The target is a DUF3145 family protein from Actinomycetospora.

Target sequence: MSAVPVSIVFHRFGAHAQPVLSDELREQGFRRRFGETDTALRIGEVYGHHQDLVIADQLANRLRDLDPTAVFEIVVAPTGEYDGDRIVIDPDLGEYDSGADHAGRALLLADDVITNLEFAAAQITAGRDPAAVLAELDRAVGGPWQRRLAELRDPHRRATTPAHAHP

Starting nanobody, numbered sequentially along the chain: EVQLVESGGGLVQPGGSLRLSCAASDYTVSTNVMGWYRQAPGKGREFVAAINPDDLTLYADSVKGRFTISRDNSKNTVYLQMNSLRAEDTAVYYCAAQRGSSVRFGYWGQGTQVTVSS

Co-folded model of the target and the binder:
């Protein structure tokens, strides 16, 4: 089996885009991981399929094109041959890439974080504004994306927002 | 599709020099962190050097003073100049590129073999 386990979770999409996003997932073979398979695409639900890694990247680009306002994440589960990957797509923040564990949680290697801390220190020593450097480091460890996902997952917001979020 | 293509590896005697190149396509080298890693047989992948958009550079202690990372934005290419090569520098060298804003290098080349033999 040459494909790897891939999952997608939407945290926001435009009301007009729900049918086309739902159709695209079905056409690519993604199914709701749990629960009824004939329900409309819902925010927060996991949709899974075994995919070629190249196809997963193409799917991310396709979904972004279908709904430029969508916020979603794609997780490639770890396998014996490959480490897992997690990509978060946000129209304002951009793409954030990290490793992933089997539960889909973001993983960062300590060596990668240390390299960025050393760059931050060097930049400040070279005269960069420390606040700007710290903001860049915050982005590098995924801070803005984590805060955006936490905001979108807020139970009060989800309870009062339709599954087809307004444009 | 993002592609990183390394070249310049080969066989060299101790004390010699090599320059590795990494040409990027569908990717802008000038606005991203780029790096070089290496992997010797039977060992884990090891950080070698990195360069950021402001041309600040970082090096592993084992290569400081001998290796220089640089880039040519007009050619969308990153280089690793390796001088005073030692047997322990023998490895496959990988070009790595930032994906998105993450600390993680998300794009990797296929690697180029560097062999330093006495």
């Amino acid at each position: 089996m040459s494909a790897v386990p891939v999952s997608i979770v939407f945290h926001r999409f435009g009301a007009h885009a729900q049918p086309v996003l739902s159709d695209e997932l079905r056409e690519q073979g993604f199914r709701r991981r749990f629960g009824e398979t004939d329900t409309a695409l819902r925010i927060g639900e996991v949709y899974g399929h075994h995919q070629d890694l190249v196809i997963a990247d193409q799917l991310a680009n396709r979904l972004r094109d279908l709904d430029p306002t969508a916020v979603f994440e794609i997780v490639v589960a770890p396998t014996g041959e490959y480490d897992g990957d997690r990509i978060v797509i946000d129209p304002d923040l951009g793409e954030y890439d990290s490793g992933a564990d089997h539960a889909g949680r973001a993983l960062l290697l300590a060596d990668d974080v240390i390299t960025n801390l050393e760059f931050a220190a060097a930049q400040i020593t070279a005269g960069r504004d420390p606040a700007a450097v710290l903001a860049e480091l915050d982005r590098a460890v995924g801070g803005p994306w984590q805060r955006r996902l936490a905001e979108l997952r807020d139970p009060h917001r989800r309870a009062t927002t339709p599954a087809h979020a307004h444009p | 599709e993002v592609q990183l293509v390394e070249s310049g590896g080969g066989l060299v005697q101790p004390g010699g020099s090599l320059r590795l190149s990494c040409a990027a396509s569908d990717y802008t080298v000038s606005t991203n962190v780029m790096g070089w890693y290496r992997q010797a047989p039977g060992k884990g992948r090891e950080f070698v050097a990195a360069i950021n958009p402001d041309d600040l550079t970082l090096y592993a202690d084992s290569v400081k003073g001998r290796f220089t990372i640089s880039r040519d934005n007009s050619k969308n290419t990153v280089y690793l100049q390796m001088n005073s090569l030692r047997a322990e520098d023998t490895a496959v060298y990988y070009c790595a590129a930032q994906r998105g804003s993450s600390v993680r290098f998300g794009y990797w080349g296929q690697g180029t073999q560097v062999t330093v033999s006495s």

All structures and binding effects here are computed estimates, and none has been tested by experiment.

## Design 1: position 101

The swap is serine 101 to threonine, in the binder's CDR3 loop. Ser101 hydrogen-bonds to target Arg139 and rests against target Trp145.

When it comes to this swap, predicted binding stays about where it was. Thr101 only grazes target Tyr96, Arg139, Ala140 and Trp145, and binder Arg99 loses its contact with target Ile87. The serine's hydrogen bond therefore seems to contribute little. The starting sequence remains the working design.

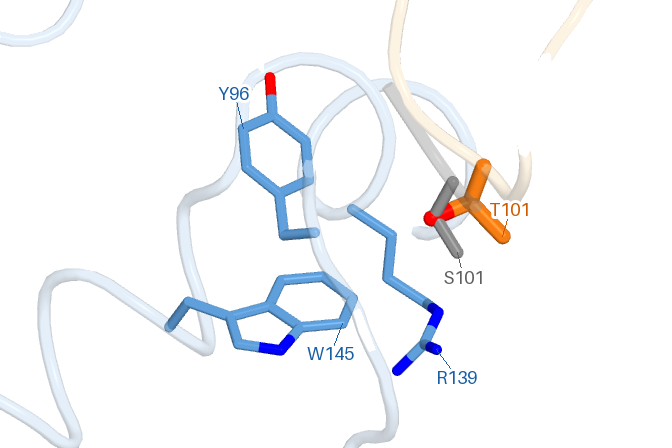
Serine 101 to threonine, with the old side chain in gray, the new one in orange, and target Tyr96, Arg139 and Trp145 in blue. Each close-up shows one of several predicted models, with close polar atoms joined by dashes; some don't hold up in repeat predictions, and the text doesn't count them.

## Design 2: positions 33 and 99

This design pairs valine 33 to threonine in CDR1 with arginine 99 to lysine in CDR3. Val33 brushes target Phe119. Arg99 forms salt bridges with target Asp57 and Glu95 and lies against Ile87 and Asp97.

This form of the binder is predicted to grip the target more tightly. Thr33 still only brushes Phe119. Lys99 keeps the Asp57 bridge and the Asp97 contact but gives up Glu95 and Ile87, while binder Val103 loses its contact with target Val141. Lysine preserves a positive charge beside an acidic patch, but the contacts do not explain the gain, and neither swap can be credited alone. Both enter the working design.

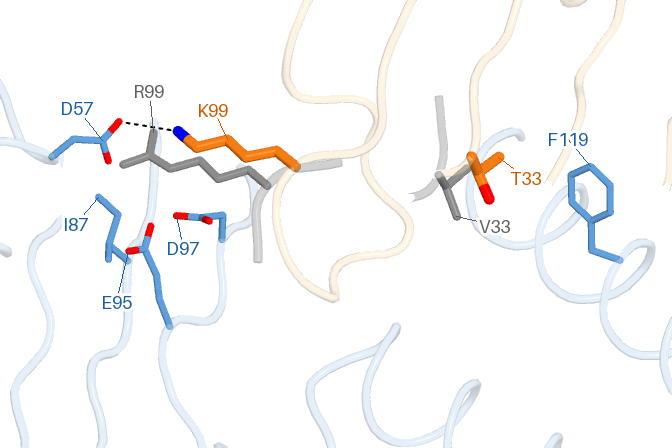
Arginine 99 to lysine and valine 33 to threonine, with target Asp57, Ile87, Glu95, Asp97 and Phe119.

## Design 3: positions 102 and 104

The swaps are serine 102 to phenylalanine and arginine 104 to asparagine, both in CDR3. Ser102 sits against a target strand, touching Tyr96 and hydrogen-bonding to the Asp97 backbone. Arg104 makes a salt bridge with target Asp85 and lies along Ser98, bonding to its backbone.

Per the model, binding moves downward relative to the working design. No reliable bound arrangement emerges, so the new contacts are unknown. A phenyl ring may crowd the strand, and the short, neutral asparagine cannot replace a salt bridge. Neither swap is kept.

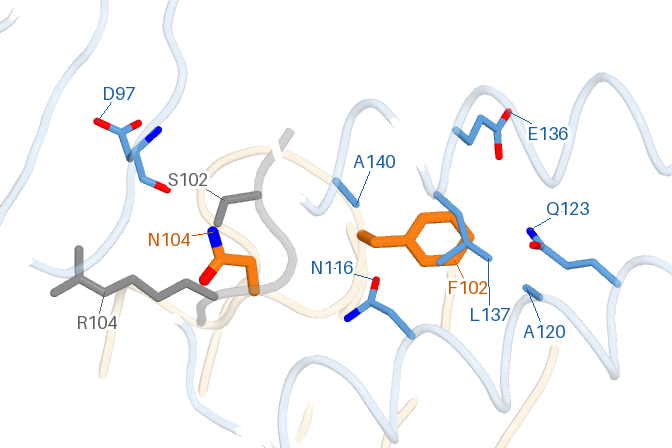
Serine 102 to phenylalanine and arginine 104 to asparagine, overlaid on the earlier pose, with target residues including Asp97, Asn116 and Ala140.

## Design 4: position 103

The swap is valine 103 to leucine. This CDR3 valine nestles among target Leu108, Asp112, Asn116 and Ala140, and its backbone hydrogen-bonds to that of Ala140.

With leucine here, the binder is expected to hold the target far less firmly. The model cannot place it with confidence. The site probably fits valine's compact shape closely, so a longer side chain could push the loop away and strain the backbone bond. Val103 stays.

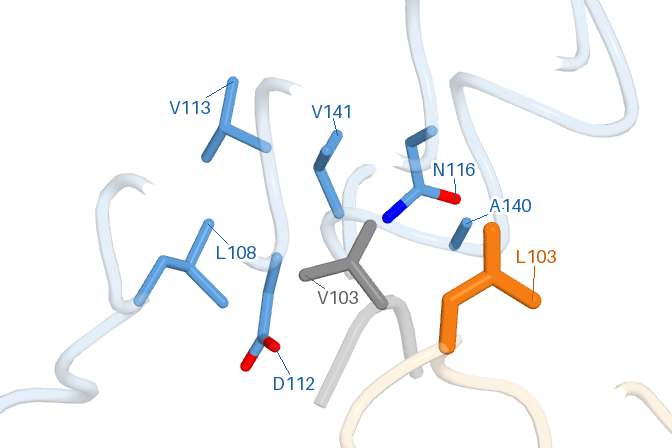
Valine 103 to leucine, among target Leu108, Asp112, Val113, Asn116, Ala140 and Val141.

## Design 5: positions 101 and 102

Serine 101 to tryptophan comes with serine 102 to valine. In the working design, Ser101 hydrogen-bonds to target Arg139, while Ser102 touches target Tyr96 and bonds to the Asp97 backbone.

The computed verdict on this change: strongly destabilizing for binding. The complex is too uncertain to read contacts from. Valine has no hydroxyl to offer the target strand, and tryptophan adds considerable bulk next door, so either could be responsible. Both are dropped.

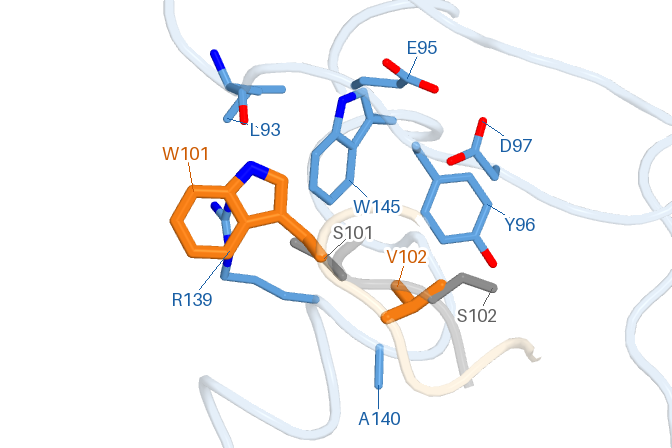
Serine 101 to tryptophan and serine 102 to valine, with target residues including Tyr96, Asp97, Arg139 and Trp145.

## Design 6: positions 33 and 102

The swaps are threonine 33 to aspartate and serine 102 to aspartate. Thr33 has only a glancing contact with target Phe119, whereas Ser102 meets the target strand at Tyr96 and Asp97.

When it comes to these aspartates, predicted binding gets much worse, and no dependable pose is found. Charge repulsion is a plausible cause, since the target strand already carries Glu95 and Asp97. A cost at position 33 cannot be separated out. The working design is unchanged.

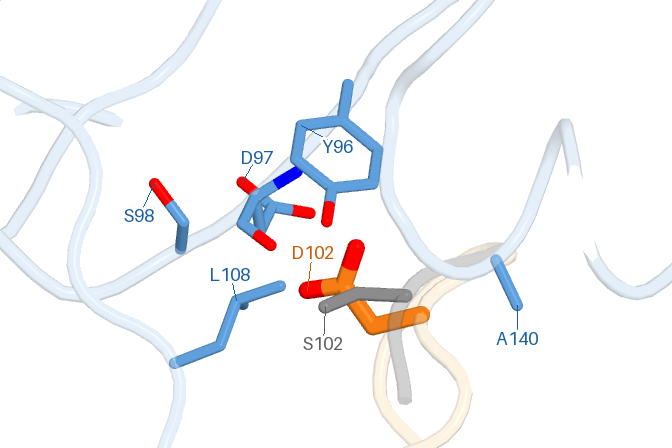
Serine 102 to aspartate, overlaid on the earlier pose, with target Tyr96, Asp97, Ser98, Leu108 and Ala140.

## Design 7: position 103

The swap is valine 103 to proline. The valine contacts target Leu108, Asp112, Asn116 and Ala140, and shares a main-chain hydrogen bond with Ala140.

The proline form of the binder is predicted to grip the target less tightly. Its placement is unresolved. Proline is compact, but it restricts the backbone and lacks an amide hydrogen, which may disturb the pairing with Ala140. Together with the leucine result, this suggests that both side-chain shape and backbone geometry matter here. The working design keeps valine.

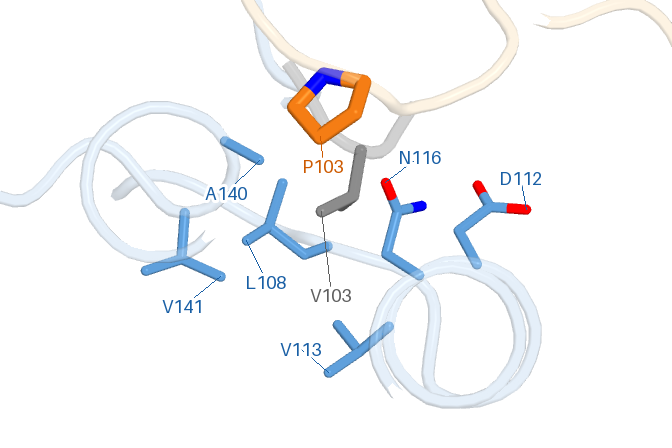
Valine 103 to proline, overlaid on the earlier pose, with target residues including Leu108, Asp112, Asn116 and Ala140.

## Design 8: positions 101 and 105

This design combines serine 101 to threonine with phenylalanine 105 to leucine, both in CDR3. Ser101 hydrogen-bonds to target Arg139, and Phe105 just reaches target Asp112.

Per the model, binding moves upward from the working design. Thr101 trades the hydrogen bond for faint contacts with target Tyr96, Arg139, Ala140 and Trp145, and Leu105 remains at the fringe of Asp112. These contacts offer no clear reason for the gain. Threonine alone is about neutral in design 1, which hints at a role for Leu105 or the combination, but that comparison uses a different background. Both swaps are carried forward.

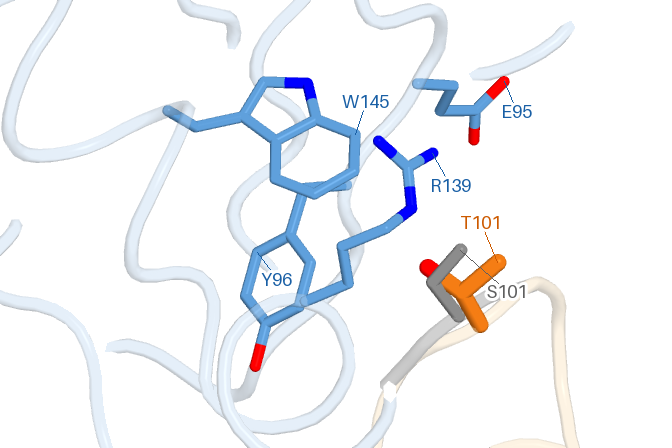
Serine 101 to threonine, with target Glu95, Tyr96, Arg139 and Trp145.

## Design 9: position 52

The swap is asparagine 52 to phenylalanine, in CDR2. Asn52 leans on Phe119, which projects from a target helix.

With phenylalanine here, the binder is expected to hold the target much less firmly, and the model settles on no trustworthy complex. Although aromatic rings often pair well, they need room to do so. The space beside Phe119 may simply be too small for another ring. Asn52 is retained.

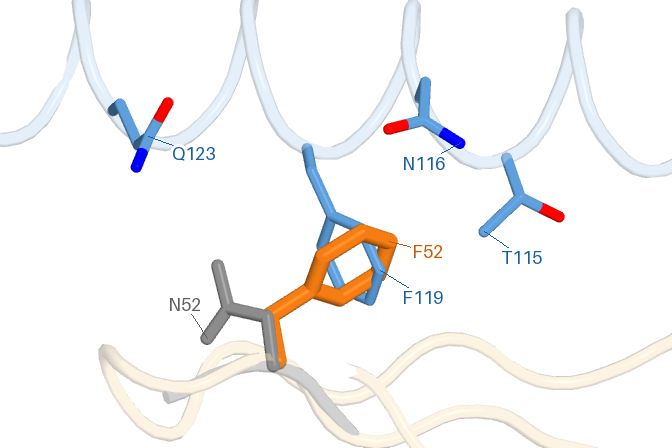
Asparagine 52 to phenylalanine, overlaid on the earlier pose, with target Thr115, Asn116, Phe119 and Gln123.

## Design 10: positions 58 and 102

The swaps are leucine 58 to glutamine in CDR2 and serine 102 to threonine. Leu58 lies on the target helix at Thr115, Glu118 and Phe119. Ser102 rests on target Tyr96 and now hydrogen-bonds to it as well as to the Asp97 backbone.

The predicted verdict on this pair: heavily destabilizing for binding. Yet Gln58 touches the same helix residues, and Thr102 keeps the serine's interactions while adding side contact with Asp97 and a hydrogen bond to the target's Ala140 backbone. The contacts do not account for the loss. Burying a polar amide at 58 or fitting an extra methyl at 102 might carry a hidden cost. Neither swap is adopted.

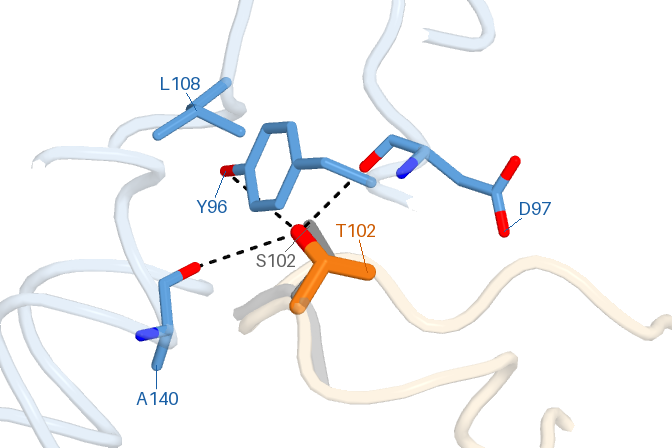
Serine 102 to threonine, with target Tyr96, Asp97, Leu108 and Ala140.

## Design 11: positions 54 and 104

Aspartate 54 to alanine, in CDR2, accompanies arginine 104 to phenylalanine. Asp54 hydrogen-bonds to target Gln123. Arg104 forms a salt bridge with target Asp85, bonds to the backbones of Gly84 and Ser98, and runs along Ser98 and Gly99.

When it comes to this pair, modelled binding gets far worse, leaving the binder's position in doubt. Neither new side chain can make hydrogen bonds or salt bridges, so the design probably loses polar anchors in both loops. Their separate costs are unknown, and both swaps are set aside.

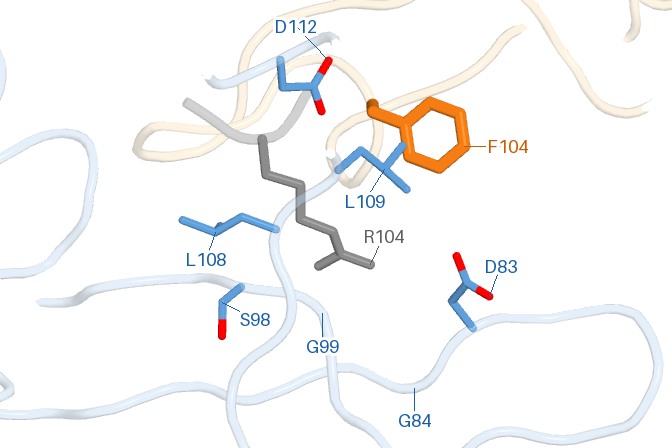
Arginine 104 to phenylalanine, overlaid on the earlier pose, with target residues including Gly84, Ser98, Gly99 and Asp112.

## Design 12: position 58

The swap is leucine 58 to tryptophan. The leucine covers target Thr115, Glu118 and Phe119 on one face of the helix.

The tryptophan form is predicted to grip the target far less tightly. No convincing pose is available to inspect. The large, rigid indole likely cannot fit between CDR2 and the helix without forcing them apart. The working design keeps Leu58.

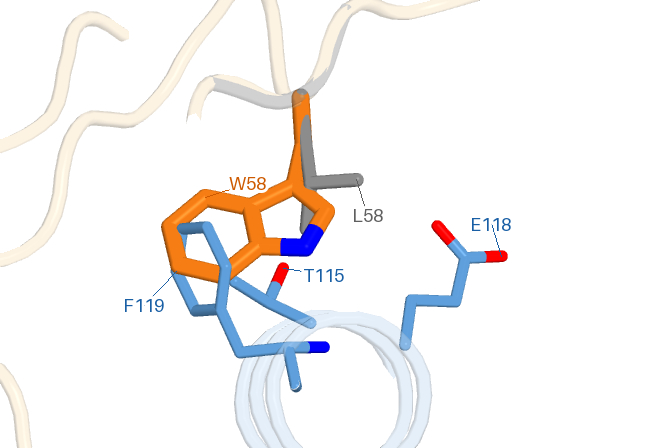
Leucine 58 to tryptophan, overlaid on the earlier pose, with target Thr115, Glu118 and Phe119.

## Design 13: positions 58 and 102

The swaps are leucine 58 to isoleucine and serine 102 to leucine. Leu58 meets target Thr115, Glu118 and Phe119, while Ser102 hydrogen-bonds to target Tyr96 and the Asp97 backbone.

Per the model, binding moves sharply downward relative to the working design, and the bound geometry is uncertain. Leucine at 102 is the more drastic chemical change, adding bulk and removing a hydroxyl. That makes it the likelier cause, though isoleucine at 58 is not tested alone. Neither is kept.

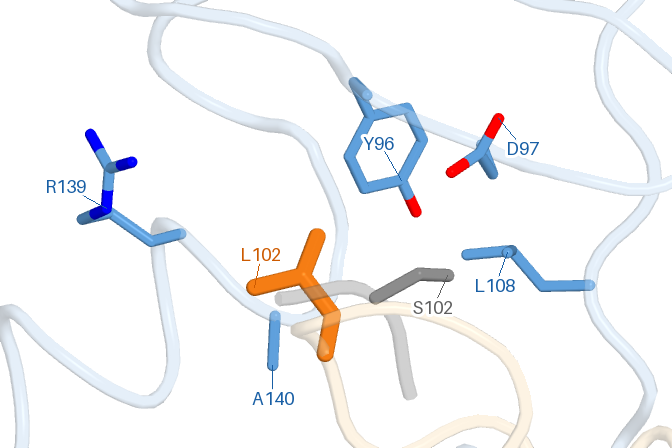
Serine 102 to leucine, with target Tyr96, Asp97, Leu108, Arg139 and Ala140.

## Design 14: position 58

The swap is leucine 58 to valine, again at the binder's contact with target Thr115, Glu118 and Phe119.

With valine here, the binder is expected to hold the target more firmly. Val58 reaches the same helix residues, while binder Ala50 loses its contact with Phe119. No added contact explains the improvement. A shorter nonpolar side chain may sit against the helix with less strain, which would also fit the tryptophan result. Val58 joins the working design.

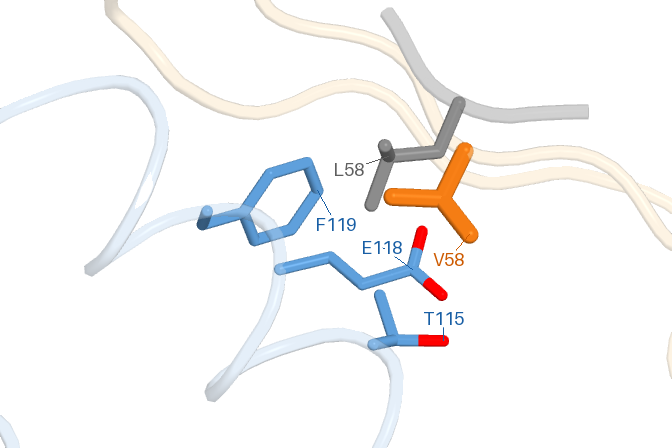
Leucine 58 to valine, with target Thr115, Glu118 and Phe119.

## Design 15: position 104

The swap is arginine 104 to glycine. In the working design, Arg104 forms salt bridges with target Asp85 and Asp97, bonds to the Ser98 backbone, and lies across Ser98 and Gly99.

The computed verdict on this swap: strongly destabilizing for binding. Gly104 makes none of those interactions and only skims target Asp112. Binder Ser102 also loses its hydrogen bond to target Tyr96. Binder Ala50 gains contact with target Phe119, and binder Thr101 with target Arg139 and Trp145, but these do not compensate. This isolated swap supports Arg104 as an anchor, although glycine's flexibility may add to the loss. Arginine stays.

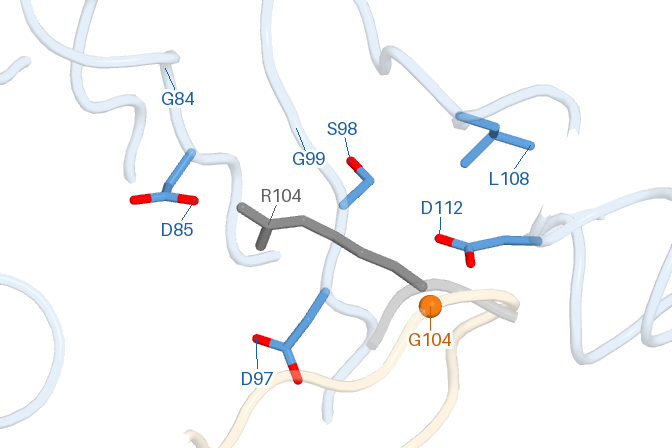
Arginine 104 to glycine, with target residues including Asp85, Asp97, Ser98, Gly99 and Asp112.

## The resulting binder

Design 14 is the best overall, with predicted binding far better than the start and a confidently modelled interface. It carries valine 33 to threonine, leucine 58 to valine, arginine 99 to lysine, serine 101 to threonine and phenylalanine 105 to leucine.

Final sequence: EVQLVESGGGLVQPGGSLRLSCAASDYTVSTNTMGWYRQAPGKGREFVAAINPDDLTVYADSVKGRFTISRDNSKNTVYLQMNSLRAEDTAVYYCAAQKGTSVRLGYWGQGTQVTVSS

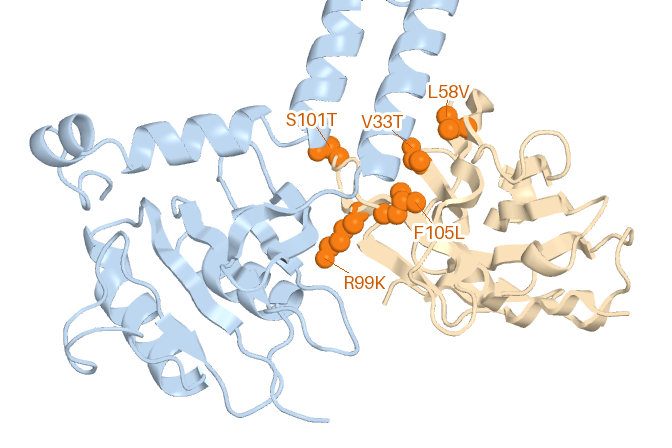
The whole final complex, with the target in pale blue, the binder in pale orange, and side chains that differ from the start as orange spheres.

## What this target wants

The predictions favor a CDR3 that brings positive charge to the target's acidic surface, with binder Lys99 bridging to target Asp57 and Asp97, and binder Arg104 to target Asp85 and Asp97. Between them, they favor a small serine at 102 against the target strand, and valine at 103 paired with the backbone of target Ala140. Every design that replaces Ser102 fares worse, although each also carries another swap.

Along the target helix, the predictions favor modest side chains in CDR2: asparagine at 52 and a short, nonpolar valine at 58, both beside target Phe119. Binder Leu56 adds contact with target Phe119 and Ala122, and binder Asp54 hydrogen-bonds to target Gln123. In the unvaried framework, Tyr37 meets target Leu109 and Asp112, and Phe47 meets target Asp111. Binder positions 33, 101 and 105 are peripheral and accept the mild changes kept here.

The predictions argue against large aromatics at binder positions 52 and 58, leucine or proline at 103, and removal of Arg104. More tentatively, they also disfavor added bulk or negative charge at 102.